# Binding a strand edge on the B chain of heat-labile enterotoxin IIA

An exposed β-strand offers backbone hydrogen bonds that water can satisfy about as well as a protein can. A binder must therefore pair with the strand while also fitting its side chains to the surrounding surface. On the B chain of heat-labile enterotoxin IIA from Enterobacteriaceae, that surface includes an adjacent helix.

Target sequence: MKLSYISKAYFLFLCVMPSLAYAGPSKSFIDACNATTGKLWSEEYLIKYSADTNTEHNGIYVVSESGGVWRIPGAQYYPDNHIVNEAYKTALIAVMTGMPVSLCATESTTPNEIWSIEIRNK

Starting minibinder, 69 residues: DDARATYSMSLERKDGNLYFHVFFHDGDKGEGFRVPVPDLSPEAFAAMIAFLADGNDSEDLARLRRALS

All structures and binding effects described here are computed predictions, not experimental measurements.

At the start, the binder's first strand, from Tyr7 to Arg13, pairs with the target between Ile47 and Thr53. Binder Leu11, Leu18, Phe45 and Ile49 gather around target Met96, and binder Leu52 rests against target Leu92. Each step applies script-chosen mutations to the current lead, the best design up to that point. Mutated residues always belong to the binder.

## The paired strand and its surroundings

Met9→Val, in the first strand, leaves the modelled interaction essentially unchanged and is not retained. Valine preserves the backbone hydrogen bond with target Ala51 but gives up methionine's packing against target Tyr49 and Ala51, which appears dispensable.

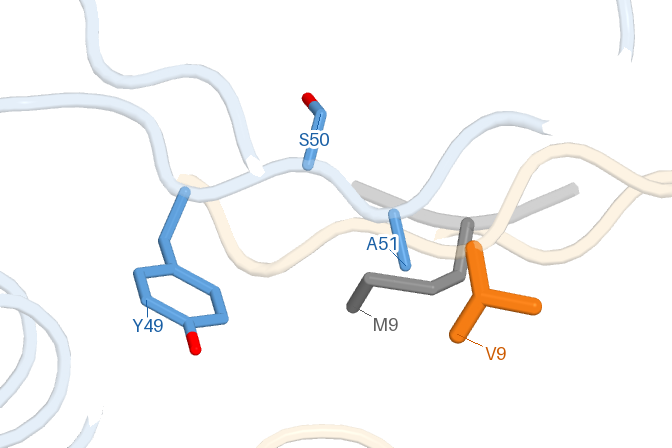
Met9→Val beside target Tyr49, Ser50 and Ala51, with the old side chain in gray, the new one in orange and target residues in blue. The close-ups each come from a single predicted structure, whose polar contacts are dashed; some don't hold up in repeat predictions, and the text doesn't count them.

With Leu11→Glu, further along the strand, the modelled interaction becomes much weaker. Leucine pairs with the backbone of target Tyr49 and touches target Val95 and Met96, whereas the variant cannot be placed reliably. A carboxylate probably pays too much to shed its water in this nonpolar setting.

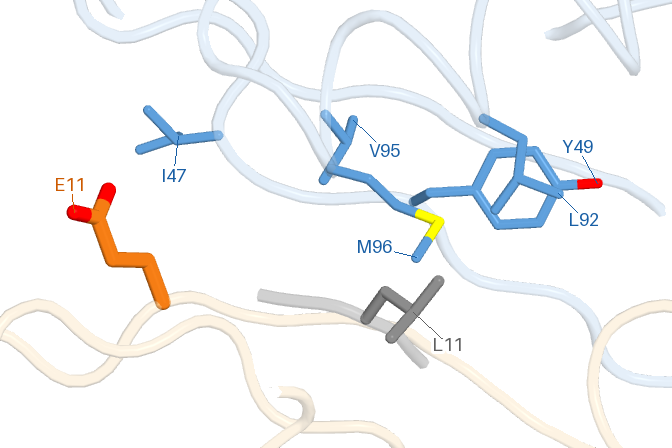
Leu11→Glu laid onto the earlier design's pose, near target Tyr49, Val95 and Met96.

Together, Ser8→Leu and Met9→Val strengthen the modelled interaction, and both enter the current lead. Position 8 trades a hydrogen bond to target Asp52 for packing against the same residue. Since Val9 alone makes little difference, the gain probably comes from leucine's larger contact surface, at least alongside valine.

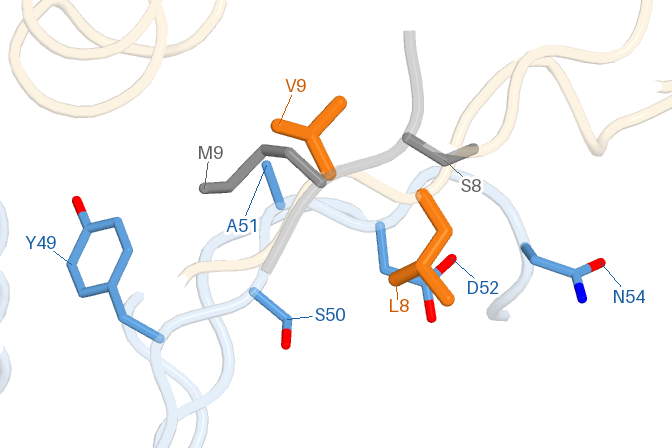
Ser8→Leu and Met9→Val opposite target Tyr49, Ala51 and Asp52.

The combination of Thr6→Leu, Val9→Ile and Phe51→Ile weakens the modelled interaction. On the strand, Leu6 gains a backbone hydrogen bond to target Thr53 and Ile9 stays paired with target Ala51. In the binder's first helix, however, Ile51 lacks the phenyl ring's contact with target Ala51. That loss is a plausible cause, although the mutations are not tested separately.

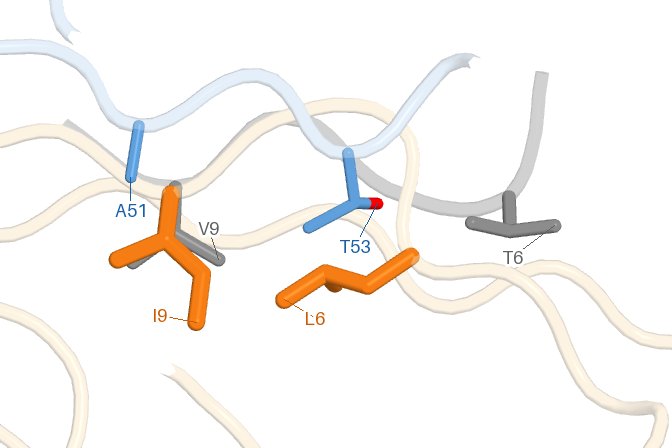
Thr6→Leu and Val9→Ile with target Ala51 and Thr53.

When Leu11→Tyr and Glu12→Ile accompany the loop mutation Gly55→Met, the modelled interaction is far weaker, and no dependable binding arrangement emerges. Binder Glu12 only grazes target Ile47 and Lys48, as binder Gly55 does target Tyr88. Suspicion therefore falls on tyrosine, which may be too bulky for the space beside target Val95 and Met96, though the others could contribute.

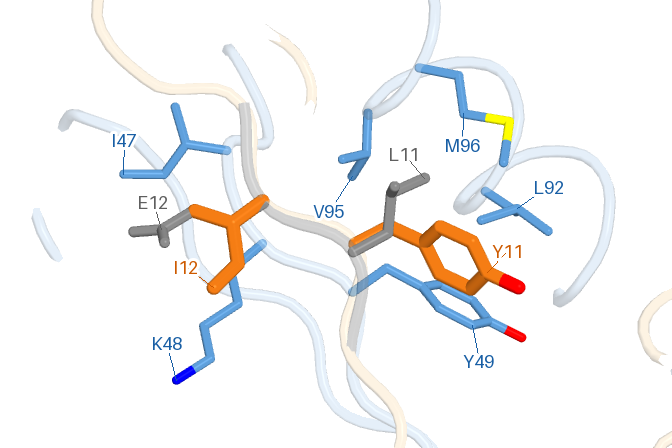
Leu11→Tyr and Glu12→Ile near target Ile47, Lys48, Val95 and Met96.

Leu11→Val makes the modelled interaction stronger and is carried forward. The backbone bond with target Tyr49 survives while packing against target Val95 and Met96 disappears, so the contacts do not explain the gain. A compact, nonpolar, β-branched residue may favor the strand conformation while avoiding glutamate's charge and tyrosine's bulk.

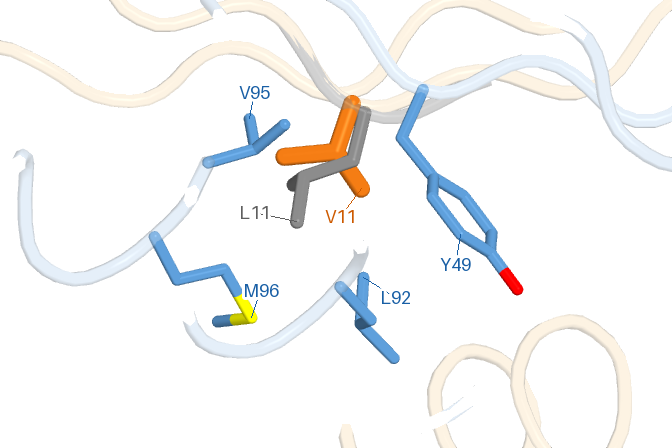
Leu11→Val with target Tyr49, Leu92, Val95 and Met96.

Arg13→Glu, at the end of the paired segment, greatly weakens the modelled interaction. Arginine pairs with target Ile47, lies against target Gly98 and hydrogen-bonds to the backbone of target Leu46 and Val95. Glutamate's side chain cannot donate hydrogen bonds to carbonyls and may be repelled by nearby target Glu65, which could explain why the variant has no reliable placement.

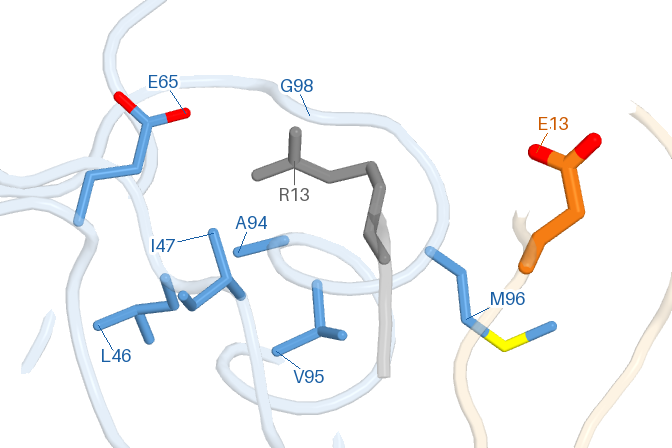
Arg13→Glu laid onto the earlier design's pose, among target Leu46, Ile47, Glu65, Val95 and Gly98.

## Where the binder's helix and strand meet the target

After Val9→Glu and Leu52→Ile, the modelled interaction is much weaker. Glu9 remains paired with target Ala51, but helix position 52 loses its packing and backbone hydrogen bond to target Tyr49, keeping only target Leu92. The binder shifts, and its Tyr7 loses hydrogen bonds with target Thr53 and packing against target Ala51. Either the new charge or β-branching in the helix could be responsible.

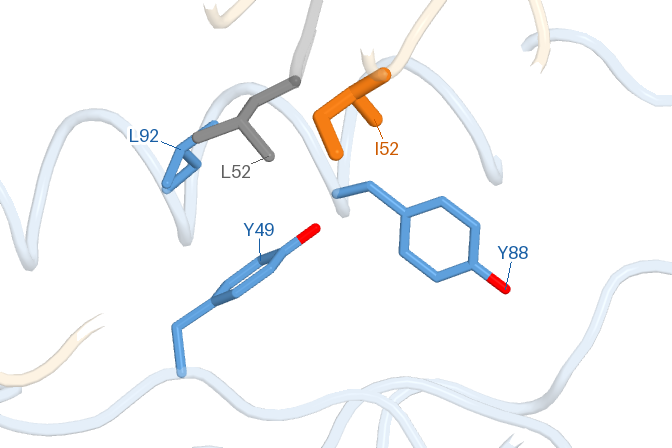
Leu52→Ile near target Tyr49, Tyr88 and Leu92, with the old binder laid onto the new pose.

Arg4→Thr with Phe45→Trp weakens the modelled interaction sharply. Loop position 4 has no persistent target contact in either form. In the helix, tryptophan fails to reproduce phenylalanine's contact with target Met96, while elsewhere binder Tyr7 loses its packing against target Ala51. The larger ring may fit poorly, but an indirect effect of Thr4 remains possible.

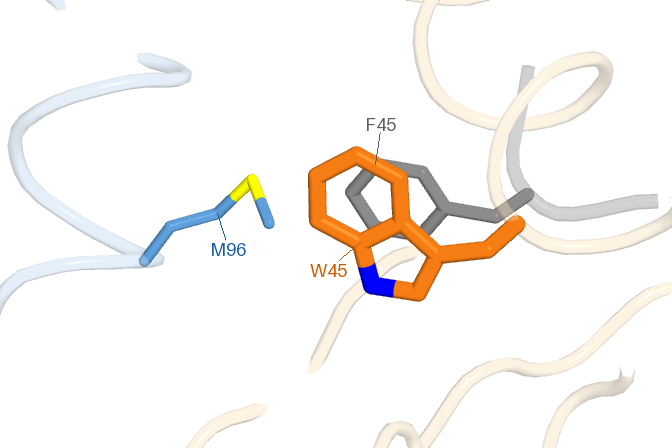
Phe45→Trp beside target Met96.

The step combining Tyr7→Lys and Ala53→Ile yields a far weaker modelled interaction. Tyrosine lies against target Ala51 and Thr53 and forms backbone bonds with the latter, none of which lysine maintains. Binder Ile53 gains packing against target Lys89, but binder Leu8 and Leu52 lose target Asp52 and Tyr49, respectively. Removing the ring may loosen the strand, or the bulkier helix residue may displace it.

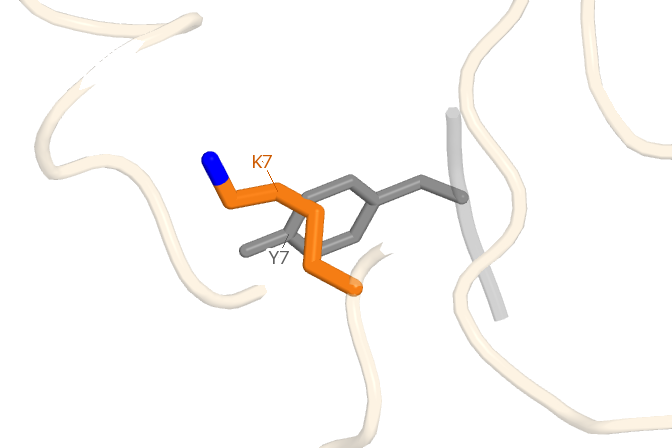
Tyr7→Lys, with the old binder laid onto the new pose and no target residue close enough to draw.

Introducing Glu12→Arg, Arg13→Lys and Leu52→Phe makes the modelled interaction much weaker. The variant's placement is too uncertain to assign contacts. Lysine may not reproduce arginine's bonds to the target backbone, Arg12 brings positive charge near target Lys48, and phenylalanine may crowd target Tyr49 and Leu92. These explanations cannot be separated here.

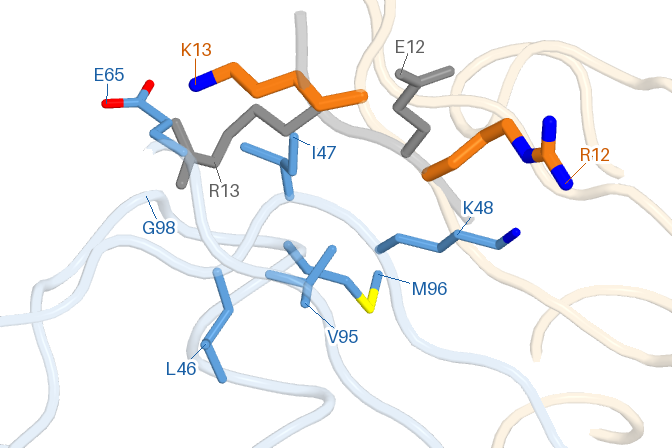
Glu12→Arg and Arg13→Lys near target Leu46, Lys48, Glu65 and Val95.

## The binder's sheet and the polar rim

Phe20→Leu, in the second strand, gives a stronger modelled interaction and joins the current lead. Neither residue consistently touches the target, but binder Ser10 gains a hydrogen bond to target Ser50. The benefit is presumably indirect, perhaps through repacking within the binder that adjusts the paired strand.

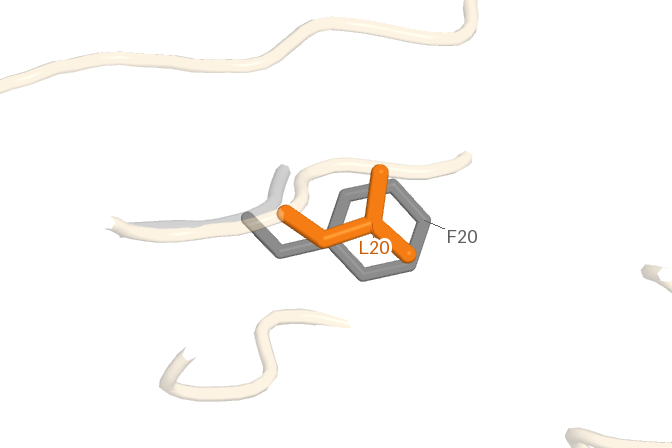
Phe20→Leu, with no target residue near enough to show.

With Thr6→Gly, Ser10→Glu and Asp26→Val, the modelled interaction grows stronger, and all three are retained. Glu10 keeps serine's contacts with target Ser50, loses its bond to the backbone of target Tyr49, and adds packing against target Lys48. Gly6 gives up a hydrogen bond to target Asn54, while position 26 stays out of regular contact. Glutamate's reach and charge may suit the lysine, but its contribution is not isolated.

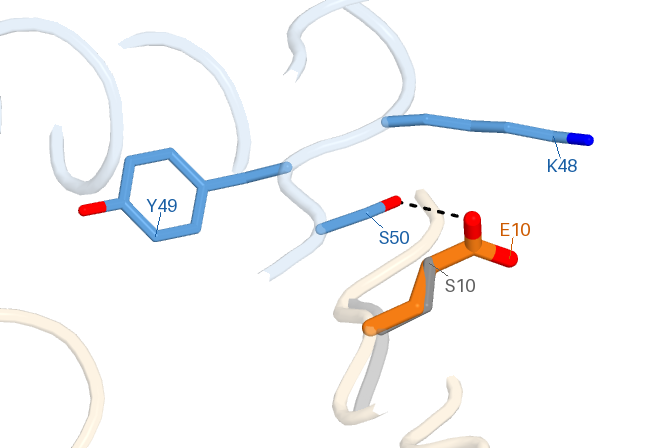
Ser10→Glu opposite target Lys48, Tyr49 and Ser50.

Ala5→Asp, Phe33→Tyr and Ser58→Met make no appreciable difference to the modelled interaction, so the current lead stands. Asp5 merely brushes target Thr53. Positions 33 and 58, in the third strand and second helix, make no lasting target contact before or after, consistent with their tolerance.

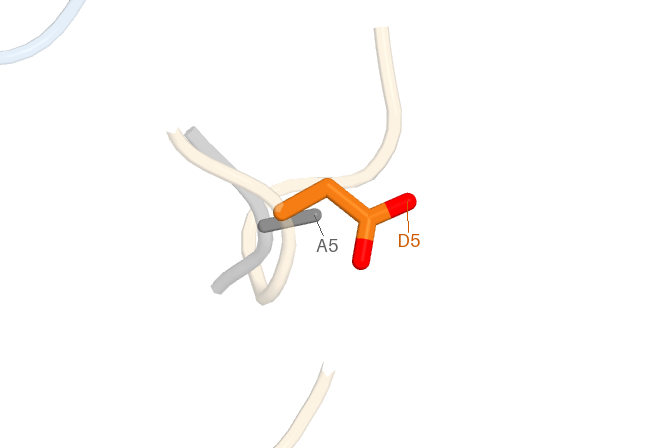
Ala5→Asp, with no target residue within drawing range.

## The patch around target Met96

Following Val37→Ile and Phe45→Tyr, the modelled interaction holds about level, and neither is adopted. Loop position 37 has no regular target contact, and tyrosine meets target Met96 as phenylalanine does. Set beside the tryptophan variant, this suggests that a six-membered ring fits position 45 with or without a hydroxyl.

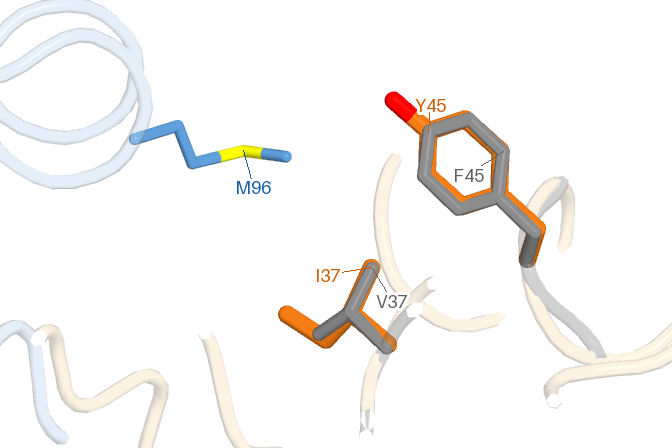
Val37→Ile and Phe45→Tyr, shown with target Met96.

Met48→Tyr, in the first helix, weakens the modelled interaction and is discarded. Methionine only skims target Met96, and tyrosine makes similarly marginal contact with target Tyr49, Leu92 and Met96. Although binder Val11 now reaches target Met96, binder Phe45 and Ile49 lose it, and binder Leu52 loses its hydrogen bond to target Tyr49. The ring may prop the helix away from the surface.

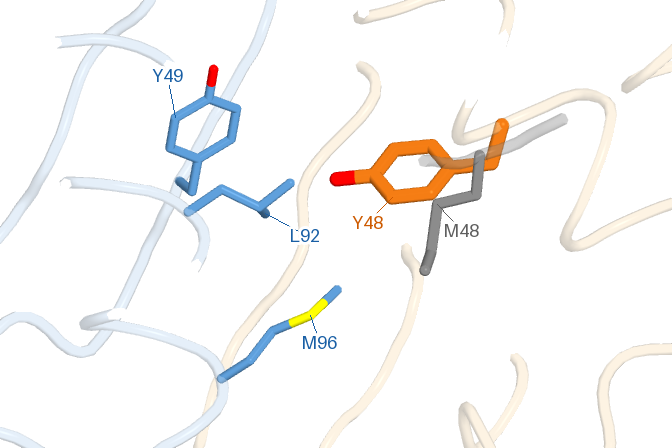
Met48→Tyr facing target Tyr49, Leu92 and Met96.

## The interface as a whole

The best design carries Thr6→Gly, Ser8→Leu, Met9→Val, Ser10→Glu, Leu11→Val, Phe20→Leu and Asp26→Val. Its modelled interaction is far stronger than that of the starting design, and its interface is predicted with confidence.

Final sequence: DDARAGYLVEVERKDGNLYLHVFFHVGDKGEGFRVPVPDLSPEAFAAMIAFLADGNDSEDLARLRRALS

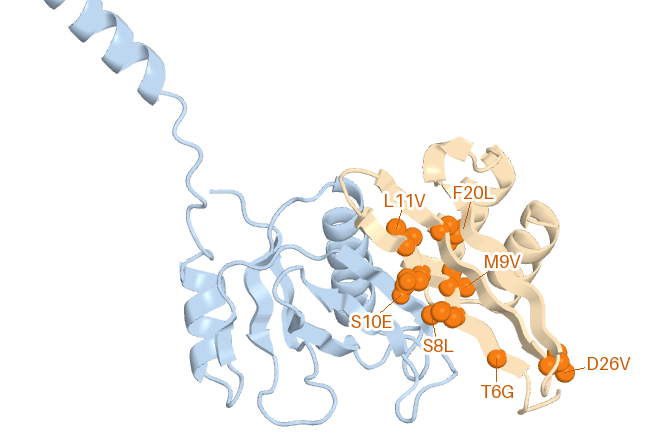
The final complex, with the target in pale blue, the binder in pale orange and side chains that differ from the start as orange spheres.

The predictions favor a binder strand whose positions 7, 9, 11 and 13 pair with target Thr53, Ala51, Tyr49 and Ile47, respectively. Tyrosine serves at 7, valine suffices at 9, and a small nonpolar side chain suits 11. Arginine is favored at 13, where it bonds to the target backbone and, in the final model, forms a salt bridge with target Glu65. Between these positions, binder Leu8 covers target Asp52, and binder Glu10 meets target Lys48 and Ser50.

Beside the strand, the predictions favor nonpolar side chains of moderate size: binder Leu18, Ile49 and a phenylalanine or tyrosine at 45 around target Met96, binder Leu52 against target Tyr49 and Leu92, and leucine behind the interface at 20. They argue most directly against glutamate at 11 or 13 and tyrosine at 48. Lysine at 7 or 13, glutamate at 9, tyrosine at 11, tryptophan at 45 and replacements of binder Phe51 or Leu52 also warrant caution, although that evidence comes only from combined mutations.